Student: The target is a DUF4232 domain-containing protein from Actinomycetes.

Target sequence: MTADLQVSVTPDQGSAGHIGYLIGFTNTGQQSCSMFGYPGVSVVGGGNGTQIGQAADRHDWAHARVVVAPGATVTAGLLAVNIGDNGGPLADLCKVVDADGYRIYPPGNTAAAYVPQRNMKACSSDTHWLQVYPVTSRPLGH

Starting binder: PDRLLLRLTDAEGNVADLEFVRDENGNYGINVTTQPVRVTNVATGRSETWLVLIPESLDDDDPAFIAALREAGQVIHDEFIASQ

In silico complex, binder last:
């Protein structure tokens, strides 16, 4: 359950034109929990949790059914187009604005966690710029 | 030994075998924190693969490591059987 999970977002290795992140889900409860599939990932801003732009697309990838023991962490990869201050490879298809952080739904959960990010930029337009991978035990190298 | 086998039974008598497989580095999984397990319904022969994530603080030579695998295995057993 989301209440028994600590969610983190940390830098990871990206690819050309993209910045990579690992979303971590740490079981802070006293019982093992199972997970399968994709987290929901959105960017929020405006100081009020308003979604900015498009939620992350689901990158087609091998799925694993996992059980996370108390104290253990499972991860999912997140790739963002490197939009910089002016859209980067997306140019004016990405209307860059300031953002506050991520809103993340663990797989199979309807309650979200908020992960703040300093100096965050986001695409506010309808252009898709985020991709998320299903939860896995291993770091994704992209 | 390259494998660990657990045979688990639920309260209704359903039996599943869980087989944990060591990787090329001698760990169960990518490292001691990630343990692939093949779960098989003994009655039907149906099987699938799950992953068990173990905290880094728990070494694989600790008796608590096997206890953690059994506890996680019971979760896998119950959900796998329920999905049949």
């Amino acid at each position: 359950m989301t209440a028994d999970l600590q969610v983190s977002v940390t830098p990871d290795q990206g690819s050309a034109g993209h910045i990579g992140y690992l979303i971590g889900f740490t079981n802070t409860g006293q019982q093992s929990c199972s997970m399968f599939g994709y987290p929901g990932v959105s960017v929020v801003g405006g100081g009020n949790g308003t979604q900015i732009g498009q939620a992350a697309d689901r990158h087609d990838w091998a799925h694993a059914r996992v059980v996370v023991a108390p104290g253990a962490t499972v991860t999912a990869g997140l790739l963002a187009v490197n939009i910089g201050d002016n859209g980067g490879p997306l140019a004016d298809l990405c209307k860059v604005v300031d953002a506050d952080g991520y809103r993340i739904y663990p797989p199979g959960n309807t309650a979200a966690a908020y992960v703040p990010q300093r100096n965050m930029k986001a695409c506010s337009s309808d252009t898709h710029w985020l991709q998320v991978y299903p939860v896995t035990s291993r770091p994704l190298g992209h | 030994p390259d494998r660990l086998l657990l045979r688990l039974t639920d309260a209704e008598g359903n039996v599943a075998d869980l087989e944990f497989v060591r990787d090329e580095n001698g760990n169960y999984g990518i490292n001691v924190t990630t343990q692939p397990v093949r779960v098989t319904n003994v009655a039907t022969g149906r099987s699938e693969t799950w992953l068990v994530l173990i905290p880094e603080s728990l070494d694989d030579d600790d008796p608590a490591f096997i206890a953690a695998l059994r506890e996680a295995g019971q979760v896998i057993h119950d959900e796998f059987i329920a999905s049949q």

All structures here, and all judgements of whether binding rises, falls or holds, come from computation rather than measurement.

What's the verdict on changing the binder's proline 1 to methionine?

Tutor: Favourable: predicted binding improves, and the change is kept. Neither residue makes steady contact with the target. The binder's Ala72 now rests against target Val67, but how the chain's tip would bring that about is unclear.

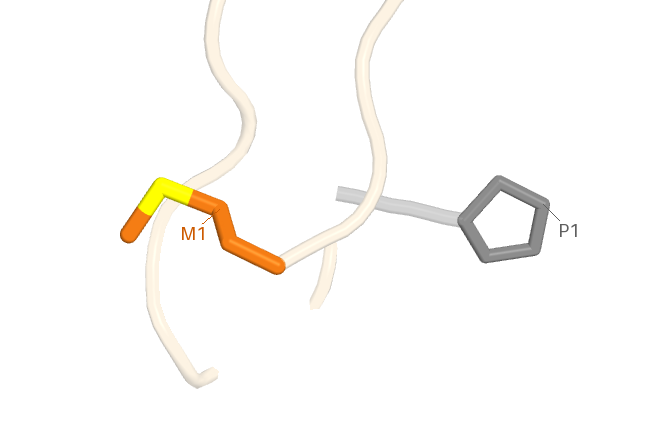
Proline 1 to methionine, with no target residue nearby; close-ups show old side chains in gray, new ones in orange and target residues in blue. Only one of the repeated predictions is pictured each time, with dashes for its possible hydrogen bonds; only those that persist from model to model count as bonds in the text.

Student: What is the expected effect of glutamate 48 to arginine with valine 75 to serine?

Tutor: They are expected to diminish binding sharply, leaving no reliable bound structure. Glu48 forms a salt bridge with target Arg65, so arginine could turn attraction into repulsion. Val75, on the binder's helix, grazes target Ser32 and Val67, and serine is less hydrophobic. Either change could be responsible.

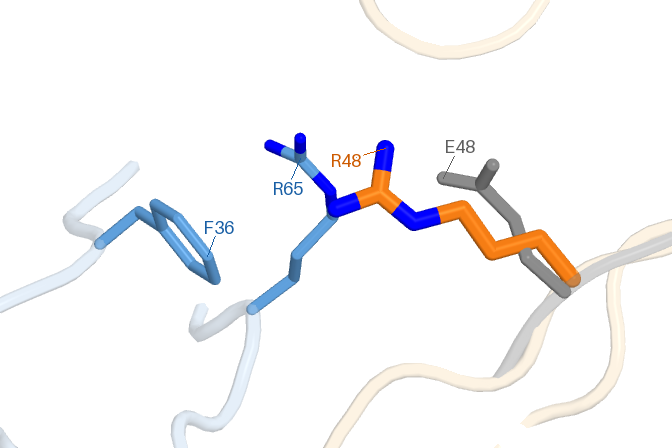
Glutamate 48 to arginine, overlaid on the earlier pose beside target Phe36 and Arg65.

Student: Say what glutamate 24 to proline and histidine 77 to phenylalanine do to the interaction.

Tutor: They tighten the predicted interaction, and both join Met1 in the best design so far. Neither position touches the target steadily, before or after. However, the binder's loop residue Ile30 gains a backbone hydrogen bond with target Thr73 and leans on Thr73 and Thr75, while its Leu51 and Leu53 leave target Ala64 and Val68, respectively. Proline may stiffen that loop, though neither change is tested alone.

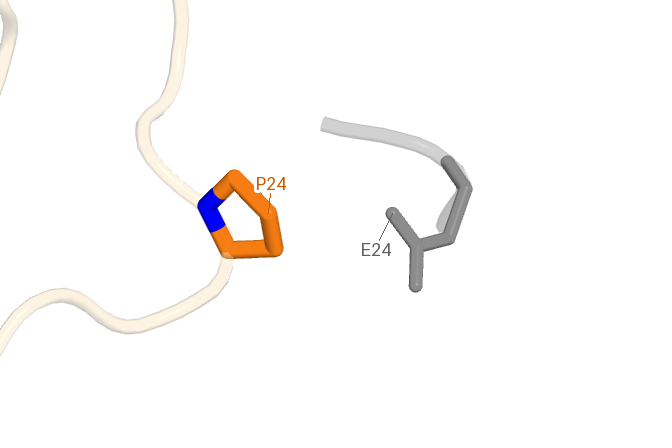
Glutamate 24 to proline, with no target residue close enough to draw.

Student: How do glutamate 48 to alanine and leucine 53 to alanine affect recognition of the target?

Tutor: Predicted recognition suffers. Glu48 by now only brushes target Arg65, and alanine loses that touch. Position 53, on the binder's fourth strand, keeps its backbone hydrogen bonds to target Val67 and Ala69 but no longer reaches Val66 and Val74. That lost hydrophobic packing is a plausible cause.

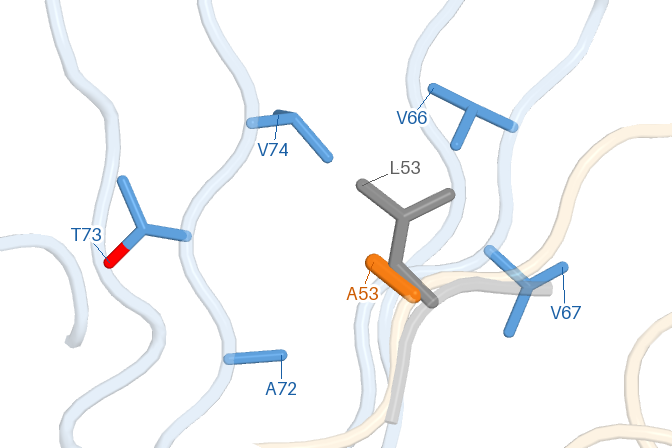
Leucine 53 to alanine, near target Val66, Val67 and Val74.

Student: After isoleucine 30 to leucine and valine 75 to serine, does the binder attach better?

Tutor: No, it is predicted to attach far less well. Leu30 loses isoleucine's hold on target Thr73 and only skims Thr75, perhaps because it branches differently. Ser75 gives up valine's light contact with target Ser34 and Val67. Both variants carrying this serine fare badly, which makes it a suspect without isolating it.

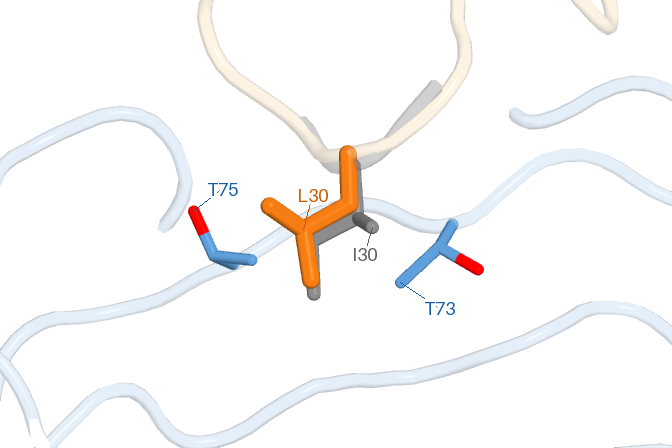
Isoleucine 30 to leucine, beside target Thr73 and Thr75.

Student: What's the verdict on tryptophan 50 to glutamate with leucine 51 to isoleucine?

Tutor: Unfavourable, with much weaker predicted binding and no dependable placement on the target. In the best design so far, Trp50 lies against target Ser34, Arg65 and Val67, while Leu51 pairs its backbone with Arg65 and Val67. Replacing a broad ring with a charge probably strips away useful packing, though isoleucine may contribute.

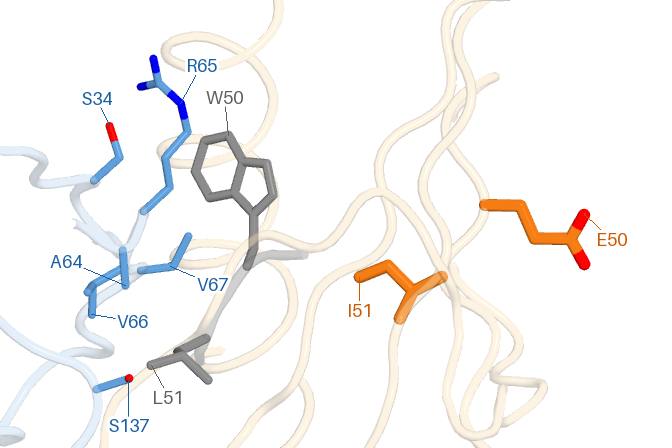
Tryptophan 50 to glutamate and leucine 51 to isoleucine, overlaid on the earlier pose near target Ser34, Arg65, Val66 and Val67.

Student: What should I expect from asparagine 27 to phenylalanine with alanine 72 to tryptophan?

Tutor: Expect greatly diminished binding. Phe27 loses asparagine's faint contact with target Arg138. On the helix, Trp72 trades alanine's contact with target Val67 for packing on Ala69 and a hydrogen bond to Ser32, while the binder's Glu71 stops packing against Ser32. The bulky ring may disturb how the helix sits, despite its new contacts.

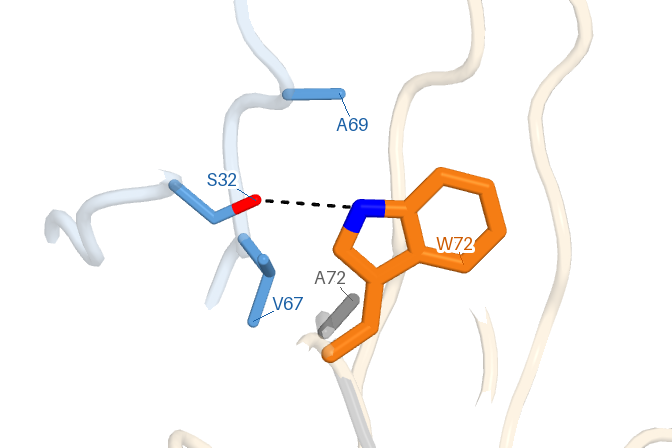
Alanine 72 to tryptophan, among target Ser32, Val67 and Ala69.

Student: What does isoleucine 76 to phenylalanine do to the interaction?

Tutor: It loosens the modelled interaction considerably. Ile76 sits against target Val67, whereas phenylalanine hardly reaches it, and the binder's Trp50 loses target Ser34. Both side chains are hydrophobic, so shape seems to be the issue: a rigid ring apparently fits poorly here.

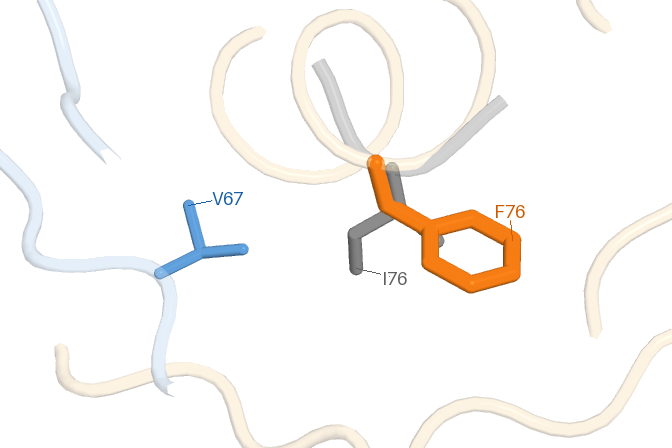
Isoleucine 76 to phenylalanine, next to target Val67.

Student: How is recognition affected by asparagine 27 to lysine with arginine 38 to glutamate?

Tutor: Predicted recognition looks essentially the same, and neither change is kept. Asn27 grazes target Arg138, and lysine merely extends that light touch to Ser137 and Pro139. Position 38 stays off the interface with either charge, so there seems little to gain or lose.

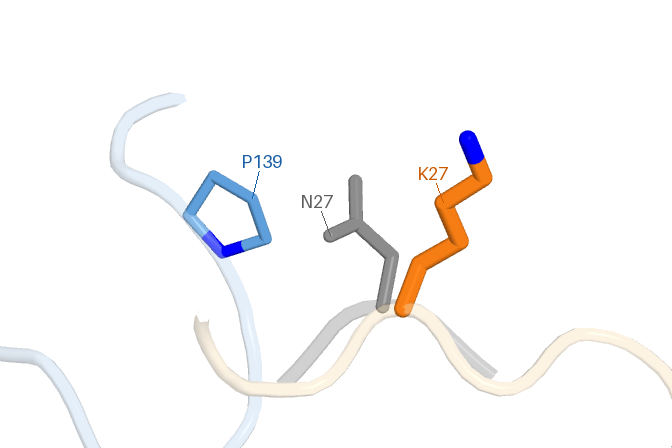
Asparagine 27 to lysine, near target Pro139.

Student: Does the binder attach better after threonine 9 to glutamate and isoleucine 54 to valine?

Tutor: Yes, it is predicted to attach better, and both changes enter the best design so far. Position 9 makes no steady contact, and valine, like isoleucine, just brushes target Ala69 and Ala72. Elsewhere, the binder's Asn27 gains a hydrogen bond to the backbone of target His142, and its Leu51 meets target Thr136. The benefit seems indirect and cannot be assigned to either change.

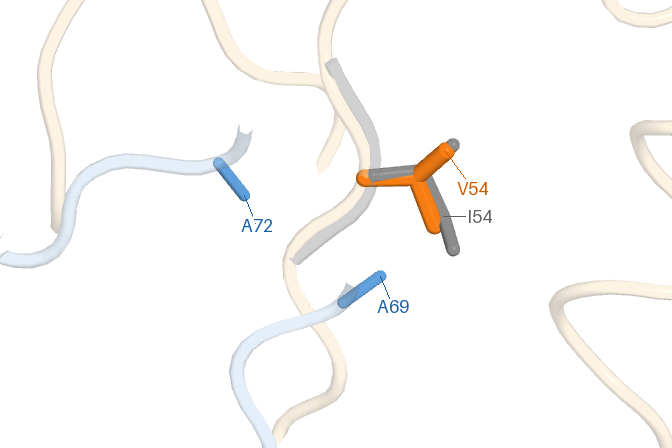
Isoleucine 54 to valine, beside target Ala69 and Ala72.

Student: What's the verdict on tryptophan 50 to isoleucine?

Tutor: Unfavourable, with weaker predicted binding. Tryptophan spans target Arg65 and Val67, while isoleucine reaches only Arg65. The binder's Ala72 also loses Val67, and its Asn27 and Tyr28 lose hydrogen bonds to target His142 and Thr75, respectively. This lone change suggests that the ring's breadth matters as well as its hydrophobicity.

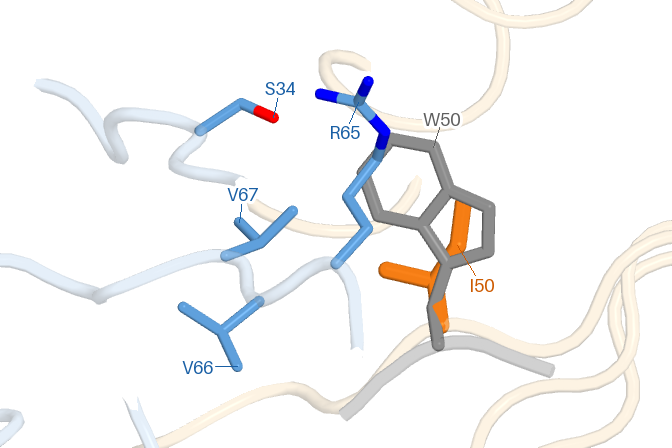
Tryptophan 50 to isoleucine, near target Ser34, Arg65 and Val67.

Student: What is the expected effect of isoleucine 30 to glutamine with leucine 53 to threonine?

Tutor: They are expected to diminish binding severely. Gln30 lets go of target Thr73 and Thr75. Thr53 keeps the backbone pairing and target Val74 but loses Val66. The binder's Asn27 also releases target Arg138 and His142, although its Tyr28 picks up Arg138 and Pro139. Polar side chains seem poor substitutes at these packing sites, though their effects can't be separated.

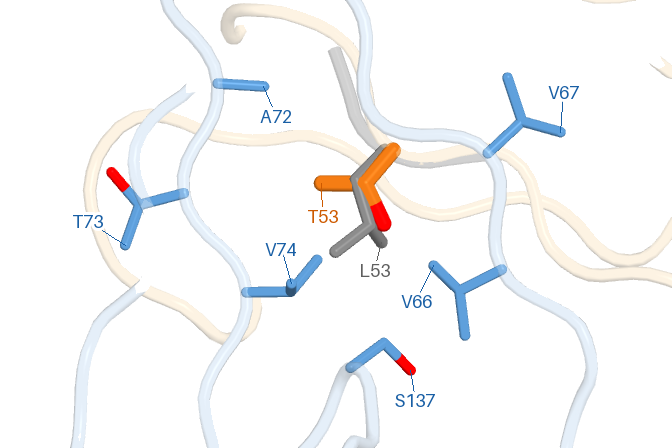
Leucine 53 to threonine, near target Val66, Val67 and Val74.

Student: Say what tryptophan 50 to asparagine and valine 52 to phenylalanine do to the interaction.

Tutor: They loosen the predicted interaction drastically, and no trustworthy complex emerges. Asparagine is probably too small and polar to cover target Arg65 and Val67 as tryptophan does. Val52 only grazes target Val67, and phenylalanine might crowd that spot.

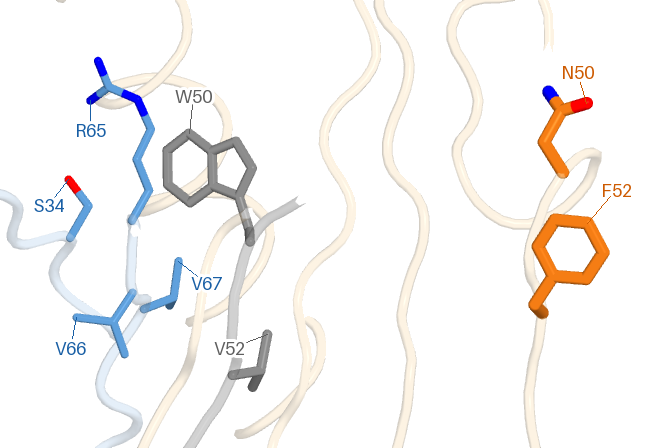
Tryptophan 50 to asparagine and valine 52 to phenylalanine, overlaid on the earlier pose near target Arg65 and Val67.

Student: What happens to recognition with isoleucine 30 to serine and isoleucine 76 to leucine?

Tutor: Recognition suffers in the prediction. Leu76 still packs against target Val67, but Ser30 loses Thr73 and Thr75, and the binder's Asn27 parts from target Arg138 and His142. The loop's lost grip looks the likelier cause, although leucine isn't cleared.

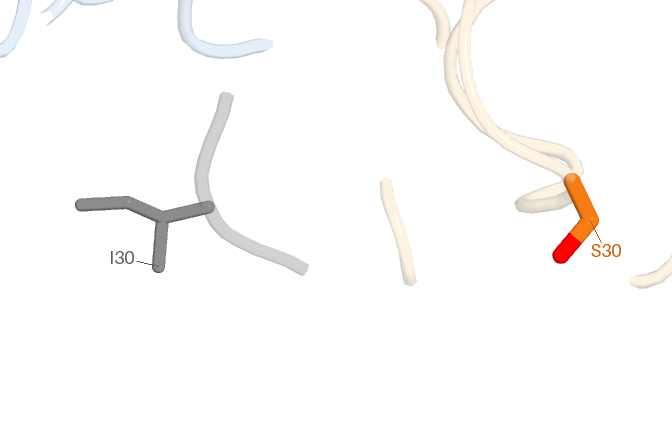
Isoleucine 30 to serine, with no target residue close enough to draw.

Student: After isoleucine 30 to tyrosine and leucine 51 to isoleucine, does the binder attach better?

Tutor: No, it is predicted to attach less well. Tyr30 still covers target Thr73 and Thr75, adding Leu22 and a hydrogen bond to Thr10, but loses the backbone bond with Thr73. Ile51 keeps its backbone pairing yet loses target Val66 and Thr136. The binder's Asn27 contacts vanish too, while its Asp23 forms a salt bridge with target Arg138. These gains apparently don't cover the losses.

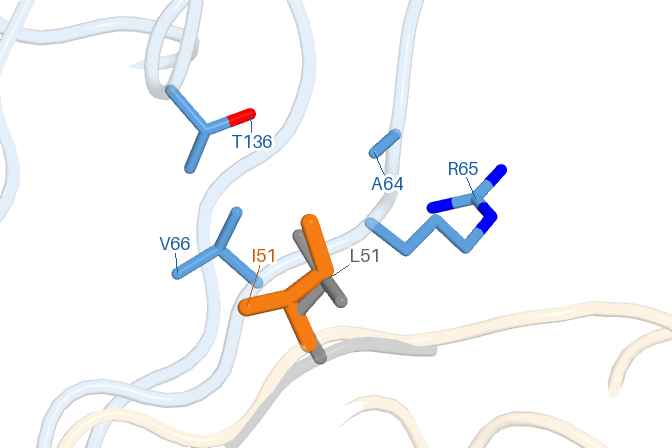
Leucine 51 to isoleucine, near target Arg65, Val66 and Thr136.

Student: What's the verdict on tyrosine 28 to valine with leucine 53 to proline?

Tutor: Strongly unfavourable: predicted binding is far weaker, with no credible docked structure. Tyr28 hydrogen-bonds through its backbone to target Thr75 and rests on Thr136, which valine might not reach. Proline lacks a backbone amide hydrogen, so it probably disrupts the pairing Leu53 makes with target Val67 and Ala69.

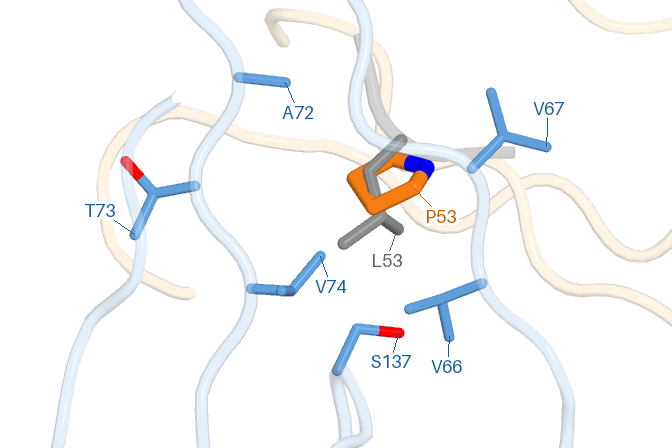
Leucine 53 to proline, near target Val66, Val67 and Val74.

Student: What is the expected effect of alanine 72 to valine?

Tutor: It is expected to diminish binding markedly. Valine touches target Val67 just as alanine does, yet the binder's Asn27 loses target Arg138 and His142. The local contacts don't explain so large a drop. Extra bulk may shift the helix, which would also fit the tryptophan variant.

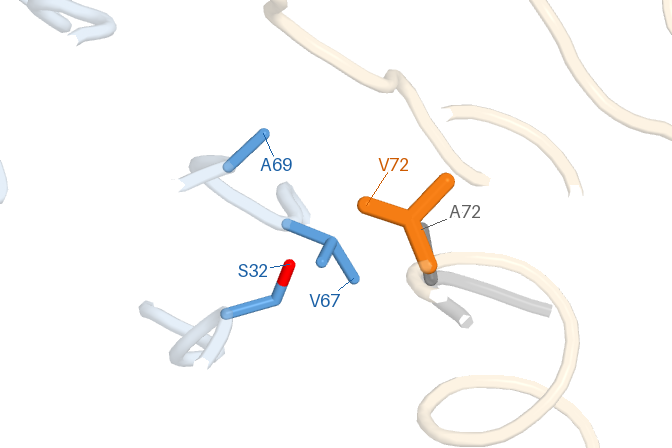
Alanine 72 to valine, among target Ser32, Val67 and Ala69.

Student: What do asparagine 27 to proline and leucine 53 to lysine do to the interaction?

Tutor: They greatly loosen the predicted interaction, leaving the binder's position uncertain. Proline cannot reproduce asparagine's hydrogen bonding with target Arg138 and His142. Lysine would put a charge against target Val66 and Val74, where leucine suits the hydrophobic surface. Either could do the damage.

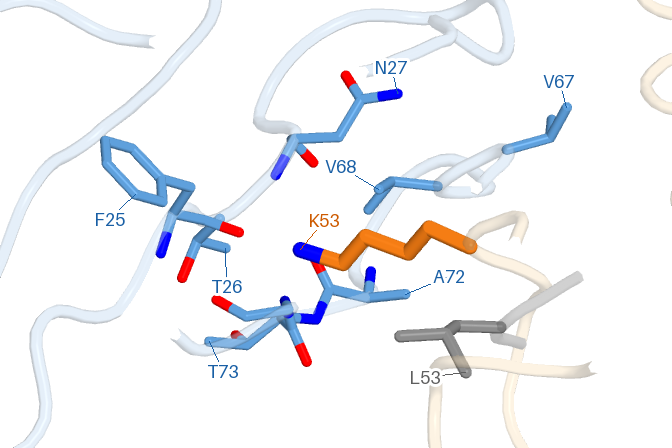
Leucine 53 to lysine, overlaid on the earlier pose near target Val67, Val68 and Val74.

Student: Which design is best overall?

Tutor: The one carrying Met1, Glu9, Pro24, Val54 and Phe77. It is predicted to bind far better than the start, with a confidently modelled interface, although none of those residues makes firm contact with the target.

Final binder: MDRLLLRLEDAEGNVADLEFVRDPNGNYGINVTTQPVRVTNVATGRSETWLVLVPESLDDDDPAFIAALREAGQVIFDEFIASQ

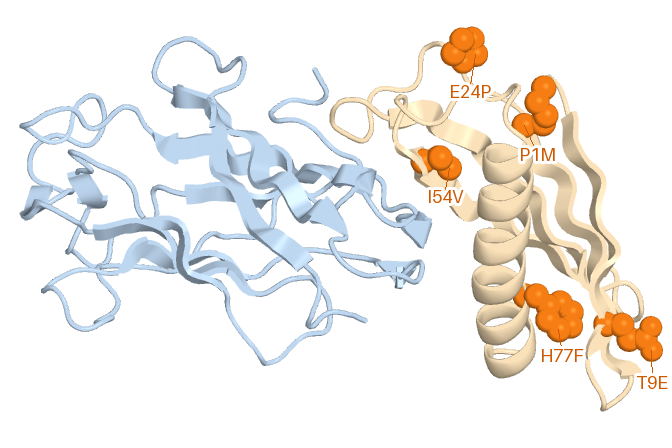
The whole final complex, with the target pale blue, the binder pale orange and side chains that differ from the start as orange spheres.

Student: So what does this target want from a binder?

Tutor: The predictions favor a binder strand whose backbone pairs with target Arg65, Val67 and Ala69. Along it, they favor a broad aromatic, Trp50, over target Arg65 and Val67, with leucines at 51 and 53 reaching target Val66, Thr136 and Val74.

On the binder's helix, small Ala72 and aliphatic Val75 and Ile76 gather around target Val67, while Glu71 and Glu79 hydrogen-bond to target Ser32 and Ser34, though neither glutamate is varied. In the binder's loop, Ile30 and Tyr28 hold target Thr73 and Thr75, and polar Asn27 reaches target Arg138 and His142.

The predictions argue most directly against isoleucine at 50, valine at 72 and phenylalanine at 76. From paired changes, they also suggest avoiding polar residues at 30, 50 and 75, and small, polar, charged or proline replacements at 53.